# Fitting a minibinder to a helix and a loop

A helix and an extended loop ask different things of a binder. The helix keeps its backbone hydrogen bonds to itself and must be gripped by its side chains, while the loop exposes backbone groups that need polar partners. This site on a DUF3467 domain-containing protein from Fibrobacter presents both.

Target sequence: MAENKQPTVEWNDKDMRTTYVNATNVVAGREEVMMILGVNQAWQMNQEKVDVAISDRIVMNPYTAKRLAIMLSATVRAYENKYGKIDLGLTAPAASPAPTAPAADQKPAK

Starting 93-residue minibinder: SPPPAREDVLDFERDVLEIYIEDNPDVDPEIFQQLVIGGPLFAKHGLASKEDYILFLLELKEEGKKMAEKYGNPKIEEIVSGQADVALDKALN

Backbone model:
Amino acid sequence: MAENKQPTVEWNDKDMRTTYVNATNVVAGREEVMMILGVNQAWQMNQEKVDVAISDRIVMNPYTAKRLAIMLSATVRAYENKYGKIDLGLTAPAASPAPTAPAADQKPAK
Amino acid sequence: SPPPAREDVLDFERDVLEIYIEDNPDVDPEIFQQLVIGGPLFAKHGLASKEDYILFLLELKEEGKKMAEKYGNPKIEEIVSGQADVALDKALN
Repeated sequence: MAENKQPTVEWNDKDMRTTYVNATNVVAGREEVMMILGVNQAWQMNQEKVDVAISDRIVMNPYTAKRLAIMLSATVRAYENKYGKIDLGLTAPAASPAPTAPAADQKPAK
Repeated sequence: SPPPAREDVLDFERDVLEIYIEDNPDVDPEIFQQLVIGGPLFAKHGLASKEDYILFLLELKEEGKKMAEKYGNPKIEEIVSGQADVALDKALN
């Protein structure tokens, strides 16, 4: 029986960029999924409109998008198991952001 | 803020991998491999020293062995050790 061995992969980080985003949108057509990424300019608190500076549009096939969704789900669940549930919609006094984001400031919480 | 502790990075990576395995008993090798790569990539840039990074990689291999025994799936150890060894080779050369 032939061995069903997974080939190893090297991820080259030579040209890796770090981009902060706190605003995201996802749309899909039949053949592609698009993620729109940007930064909410929230320093104008009393405006009827919120300006989002879009930095990236990332396009992927639906197969890639499904794999990404699975990986993100596992990662967020691990985060919540360690730091407590992320409360996205409550303004009640009990809810607060997780007490500790990952210590490196490369990916701050929204 | 200070760099994260090596043990915390390892614990987080293990937790992600175990959550995936428990949700997906028929482990997809491609997805699992990508999750395994994420830990070393984060550790390479996040830990305080190269020595901590190398120790992280050695410990990750041991976690892969434990997970393979826990879930009865030798592919888990094969993938974890394979990717950790790629990273170790780069770190030592």

All structures and binding outcomes here are computed rather than measured.

The binder's first helix and part of its second lie against the target helix spanning Arg67 to Lys82. Its second and fourth helices meet the target loop around Gln6, Val9, Trp11 and Asp13. Each variant is built on the current lead, initially the starting design, and compared with it. All substitutions are in the binder.

## p.Phe12Leu, p.Asp23Asn, p.Gln33Met and p.Gln83Phe

Should these substitutions be adopted, the target is predicted to be held far more weakly. No reliable pose emerges. Binder Phe12 loses the ring resting on target Thr75, Ala78 and Tyr79, and Asp23 loses the charge pairing with target Arg77. Both glutamines give up amides that hydrogen-bond to the target loop. Any of these losses could matter.

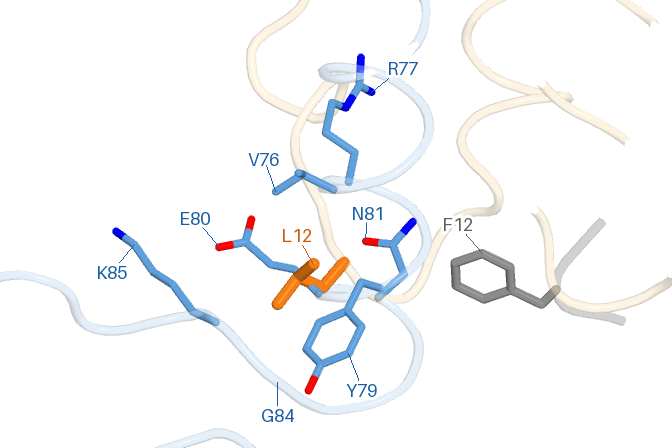
p.Phe12Leu overlaid on the earlier pose, with the old side chain gray, the new one orange and target residues, including Arg77 and Tyr79, blue. The close-ups each come from a single predicted structure, whose polar contacts are dashed; the text goes by what most predictions agree on, which may be fewer bonds.

## p.Ser1Thr

Against the target, the p.Ser1Thr variant is predicted to perform on par with the current lead. Neither terminal residue makes a lasting target contact, and serine stays.

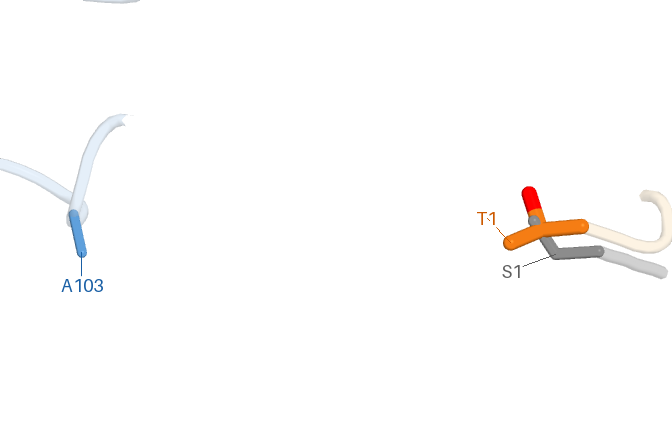
p.Ser1Thr with target Ala103.

## p.Ser1Gln, p.Asp23Ile, p.Pro29Val and p.Ile37Val

Predicted binding under these substitutions is severely impaired. In the lead, binder Pro29 touches target Gln6, and binder Ile37 covers target Val9 and Trp11. The new arrangement is uncertain, but isoleucine cannot replace Asp23's salt bridge.

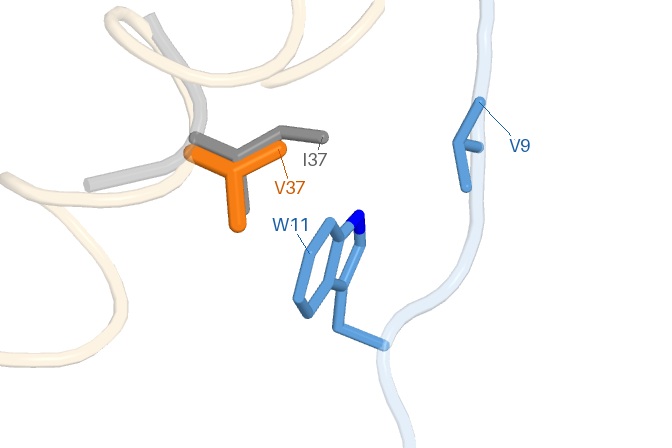
p.Ile37Val with target Val9 and Trp11.

## p.Ile31Leu

After p.Ile31Leu, the binder is expected to bind as before. Leucine keeps isoleucine's contacts with target Arg67 and Ile70 and adds Met71, while binder Asp28 gains a salt bridge to Arg67. The additions bring no evident benefit, and Ile31 stays.

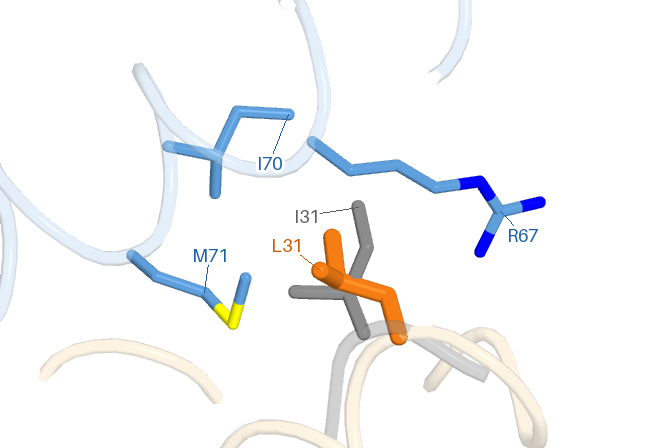
p.Ile31Leu with target Arg67, Ile70 and Met71.

## p.Asp8Asn, p.Ile31Asn, p.Ile37Leu and p.Glu78Arg

On this prediction, these substitutions would make binding weaker. Without a dependable pose, explanations are tentative. Polar asparagine may poorly replace binder Ile31 against target Ile70, and binder Arg78 could repel target Lys5, which the original glutamate touches.

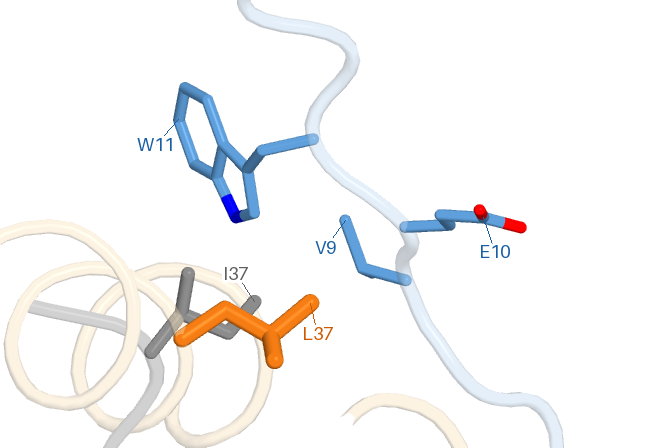
p.Ile37Leu with target Val9, Glu10 and Trp11.

## p.Ala5Ser, p.Ile19Thr, p.Leu41Ile and p.Glu59Asp

Should this set be adopted, the target is expected to be held more tightly. Binder Thr19 keeps only target Ala74, releasing Arg77 and Ala78. Binder Ile41 settles against target Trp11, whereas leucine merely grazed Asp13. Binder Lys44 and Lys90 also engage Trp11, although Gln33 leaves target Val9.

Positions 5 and 59 remain off the interface. Better burial of the large tryptophan ring may explain the gain, but no substitution is tested alone. All four carry forward.

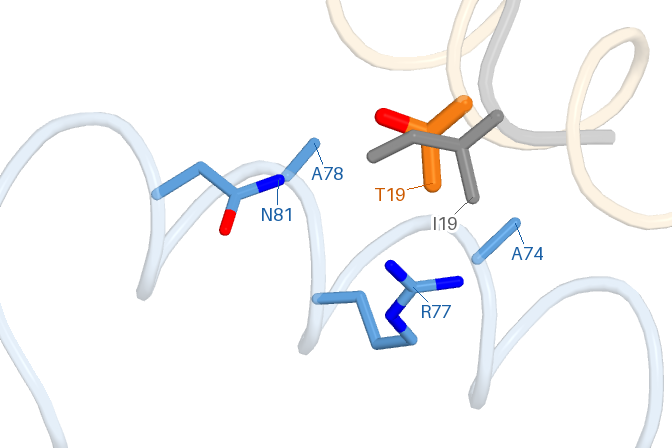
p.Ile19Thr with target Ala74, Arg77, Ala78 and Asn81.

## p.Asp11Leu, p.Gln34Met, p.Lys44Met and p.Glu78Tyr

This variant is predicted to perform far worse against the target than the current lead. Its placement is unresolved, but methionine cannot reproduce the salt bridge from binder Lys44 to target Asp13. Binder Gln34's contact with target Met71 and Glu78's hydrogen bond to the target Gln6 backbone are also at risk.

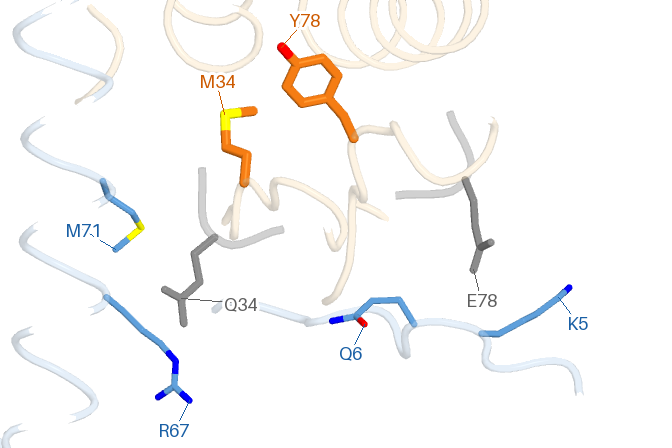
p.Glu78Tyr and p.Gln34Met overlaid on the earlier pose, with target Lys5, Gln6, Arg67 and Met71.

## p.Gly82Glu

Modelled binding under p.Gly82Glu is greatly impaired. Binder Gly82 just brushes target Thr8, and the variant has no trustworthy pose. Glycine may leave room for the target loop that a larger, charged residue takes away.

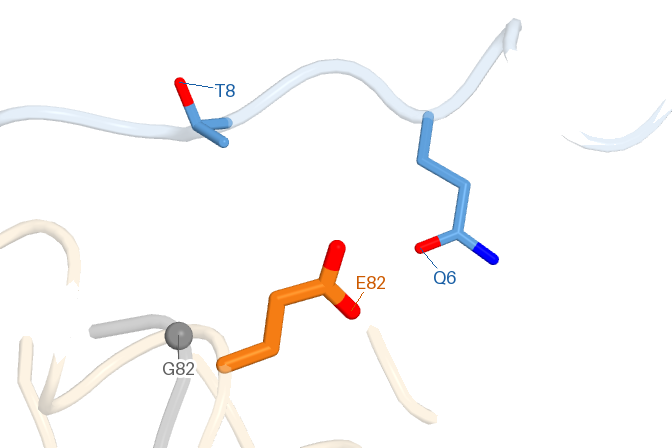
p.Gly82Glu with target Gln6 and Thr8.

## p.Tyr53Val

After p.Tyr53Val, the binder is expected to bind much more loosely. Binder Tyr53, in the third helix, only skims target Trp11, and the variant cannot be placed reliably, so contacts do not explain the loss. The ring may support the binder's own fold.

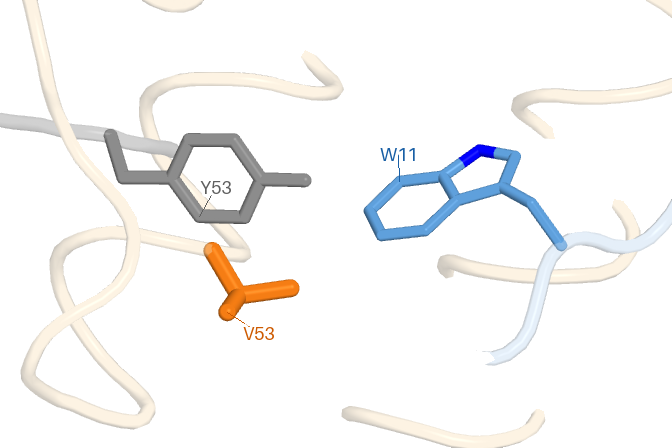
p.Tyr53Val overlaid on the earlier pose, with target Trp11.

## p.Leu35Val, p.Lys44Arg, p.Glu78Lys and p.Ala87Met

On this prediction, the combination would make binding far weaker. No convincing complex results. Valine may fall short of target Met71, which binder Leu35 reaches, and binder Met87 could crowd target Trp11. Position 44 keeps its charge, while position 78 turns positive near target Lys5.

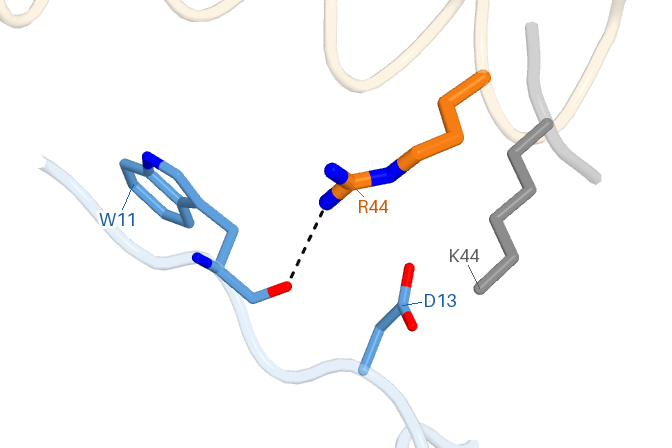
p.Lys44Arg with target Trp11 and Asp13.

## p.Asp15Ser, p.Asp23Ser, p.Ile79Lys and p.Lys90Tyr

Should these substitutions be adopted, the predicted hold on the target will be much weaker. Binder Ser23 offers target Arg77 a hydrogen bond in place of a salt bridge. Binder positions 79 and 90 release target Gln6 and the Trp11 backbone, respectively, and binder Gln33 loses Gln6 and Pro7. The grip appears to loosen on both helix and loop.

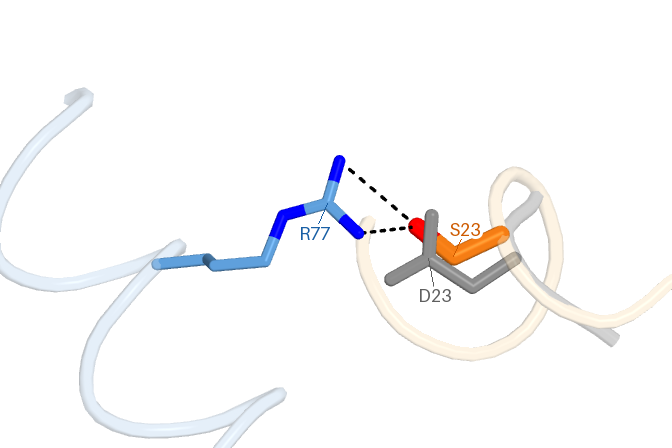
p.Asp23Ser with target Arg77.

## p.Phe12Val

Against the target, p.Phe12Val is predicted to perform far worse than the current lead. Phenylalanine spans target Thr75, Ala78 and Tyr79, whereas valine only grazes Lys82 and Tyr83. Binder Thr19 also loses target Ala74. This single substitution suggests that the patch needs reach as well as hydrophobicity.

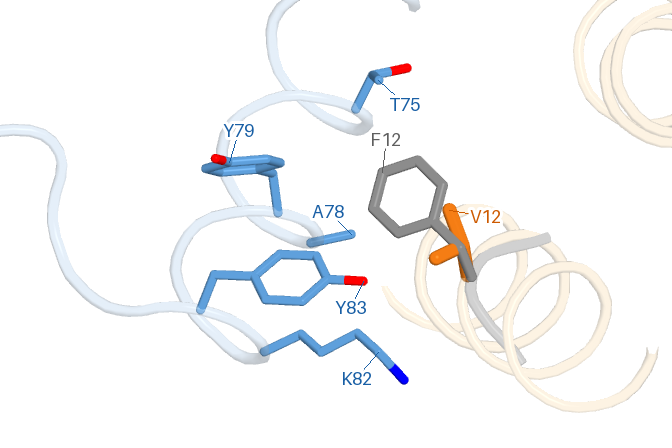
p.Phe12Val with target Thr75, Ala78, Tyr79, Lys82 and Tyr83.

## p.Glu13His

Predicted binding under p.Glu13His is improved, and the variant becomes the current lead. Neither residue touches the target consistently, so direct contacts offer no explanation. An indirect effect on the binder's first helix is possible.

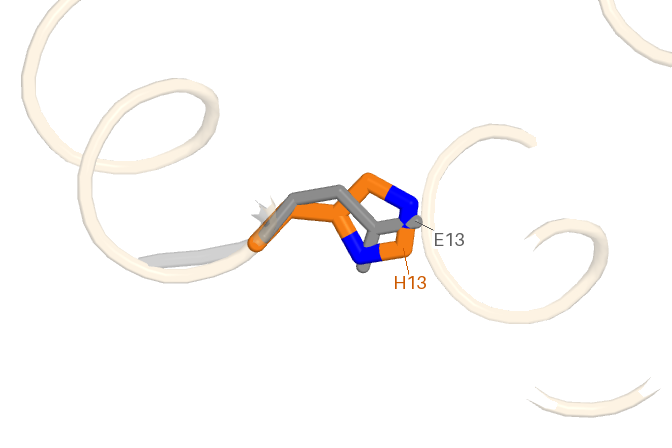
p.Glu13His, with no target residue close enough to draw.

## p.Ala87Gly

After p.Ala87Gly, the binder is expected to bind much as before. Alanine has no persistent target contact, and glycine only brushes target Trp11. The current lead is unchanged.

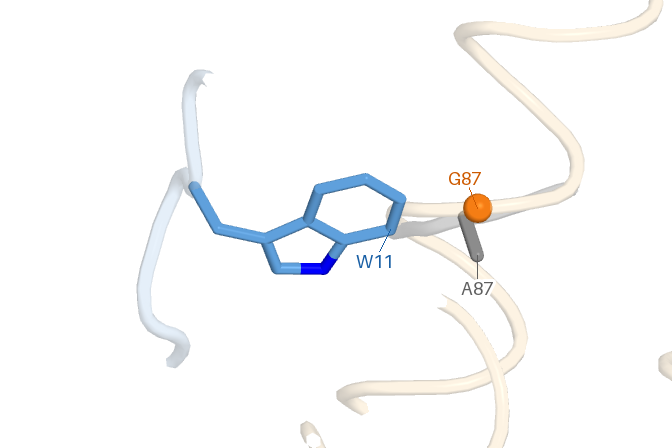
p.Ala87Gly with target Trp11.

## p.Val16Ile, p.Ile37Tyr, p.Ile41Met and p.Lys44Asp

On this prediction, these substitutions would make binding much weaker. Binder Ile16 retains valine's contacts with target Thr75 and Ala78, but Tyr37 loses target Val9 and Met41 loses target Trp11. Binder Asp44 puts a negative charge beside target Asp13, probably turning attraction into repulsion. New contacts elsewhere, including binder Gln34 with Trp11, evidently do not compensate.

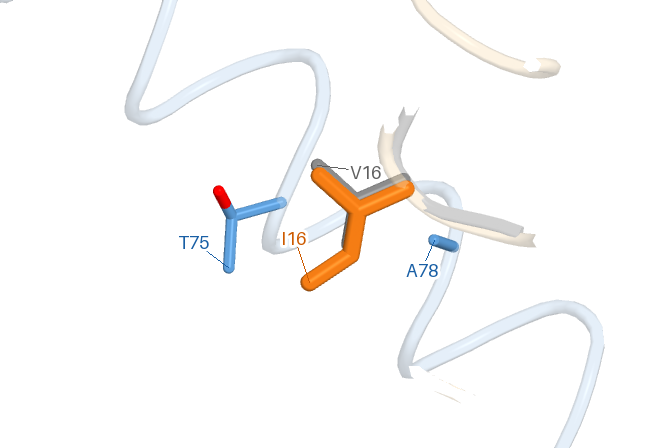
p.Val16Ile with target Thr75 and Ala78.

## p.Phe12Met, p.Leu55Glu, p.Gly82Gln and p.Lys90Arg

Should this set be adopted, the target is predicted to be held more weakly. Binder Met12 keeps target Ala78 and Tyr79 but loses Thr75. Binder Gln82 reaches target Thr8 and the Gln6 backbone, while binder Arg90 adds packing against Trp11. The missing aromatic ring, or the new charge at position 55 away from the interface, may outweigh these gains.

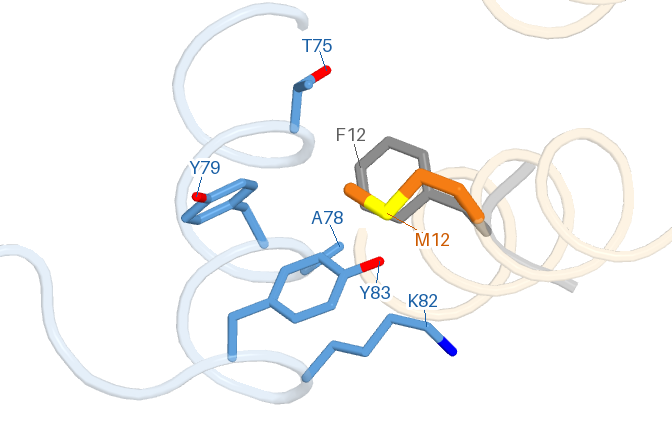
p.Phe12Met with target Thr75, Ala78, Tyr79, Lys82 and Tyr83.

## p.Glu7Lys, p.Pro40Ile, p.Ile76Val and p.Ala87Gly

Against the target, this variant is predicted to outperform the current lead, and all four substitutions carry forward. None of the replaced residues makes a stable target contact. Binder Ile40 and Gly87 now graze target Trp11, and binder Val86 and Lys90 rest against it, with Val86 leaving target Thr8 and Glu10. Binder Ile41 adds target Met16.

Replacing proline, which lacks a backbone hydrogen-bond donor, may let the second helix settle. That remains an inference, although p.Ala87Gly alone makes little difference.

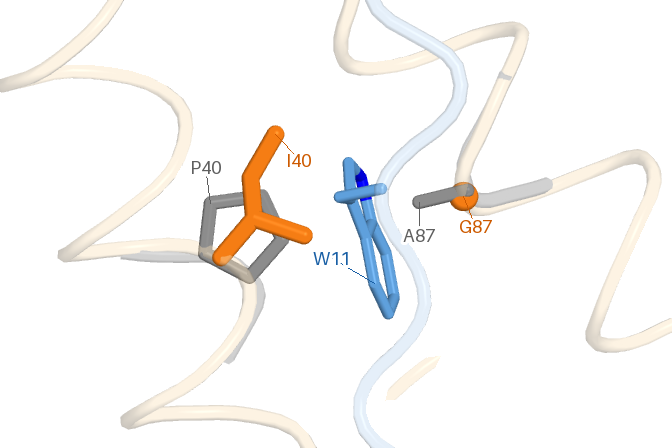
p.Pro40Ile and p.Ala87Gly with target Trp11, the old binder overlaid on the new pose.

## p.Thr19Met, p.Pro29Asn, p.Ile37Ser and p.Val86Tyr

Computed binding under these substitutions is sharply impaired. The pose is uncertain, but small, polar serine is unlikely to cover target Val9 and Trp11 as binder Ile37 does. The bulkier Met19 and Tyr86 could also crowd target Ala74 and Trp11, respectively.

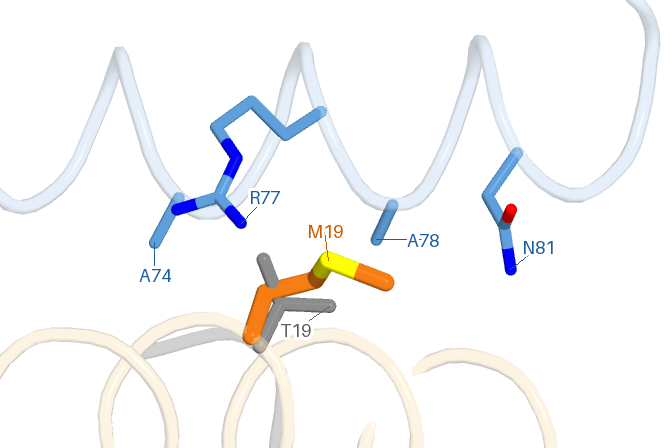
p.Thr19Met with target Ala74, Arg77, Ala78 and Asn81.

## p.Tyr20Leu, p.Asp28Tyr, p.Gln33Ile and p.Gly82Leu

After these substitutions, the binder is expected to bind far more loosely. Binder Ile33 retains target Val9 but cannot make glutamine's hydrogen bonds to Gln6 and the Pro7 backbone. Binder position 20 trades target Ile70 for Ala74, Tyr28 lacks a steady partner, and Leu82 only skims target Gln6. Binder Pro29 and Lys75 also lose loop contacts, suggesting that the loop is less well anchored.

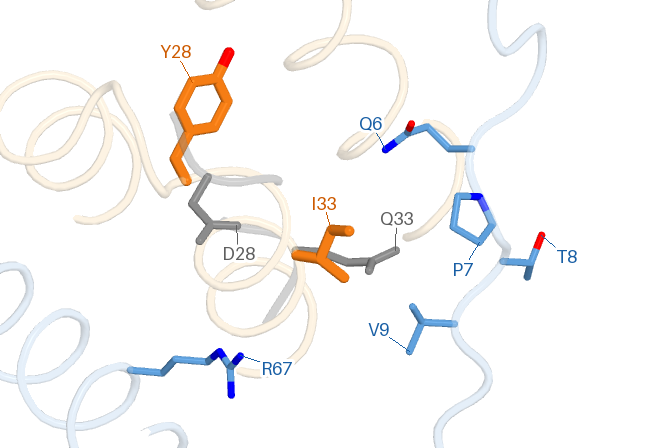
p.Gln33Ile and p.Asp28Tyr with target Gln6, Pro7, Thr8, Val9 and Arg67.

## What this target wants from a binder

The best design combines p.Ala5Ser, p.Glu7Lys, p.Glu13His, p.Ile19Thr, p.Pro40Ile, p.Leu41Ile, p.Glu59Asp, p.Ile76Val and p.Ala87Gly. It is predicted to bind far better than the starting design, with a confidently modelled interface.

Final sequence: SPPPSRKDVLDFHRDVLETYIEDNPDVDPEIFQQLVIGGIIFAKHGLASKEDYILFLLDLKEEGKKMAEKYGNPKVEEIVSGQADVGLDKALN

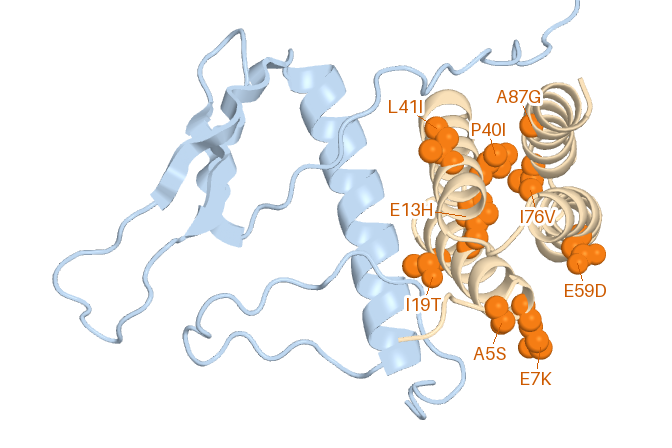
The final complex, with the target pale blue, the binder pale orange and side chains that differ from the start as orange spheres.

Along the target helix, the predictions favor a large aromatic residue at binder position 12, with Val16, Tyr20, Leu35 and isoleucine or leucine at 31 extending the hydrophobic surface. Acidic binder residues Asp23 and Glu30 pair with target Arg77 and Arg67.

Along the loop, they favor hydrogen bonds from binder Gln33, Glu78, Gln83 and Lys90 to the exposed backbone. The binder's branched, nonpolar Ile37, Ile41 and Val86 surround target Trp11, while its positive Lys44 meets target Asp13. They also favor His13 in the binder, for reasons the contacts leave open.

The clearest predicted penalties, each seen in isolation, come from shrinking binder Phe12 or Tyr53 to valine and replacing Gly82 with glutamate. Combined substitutions more tentatively argue against neutralizing Asp23, reversing Lys44's charge, making Gln33 nonpolar or replacing Ile37.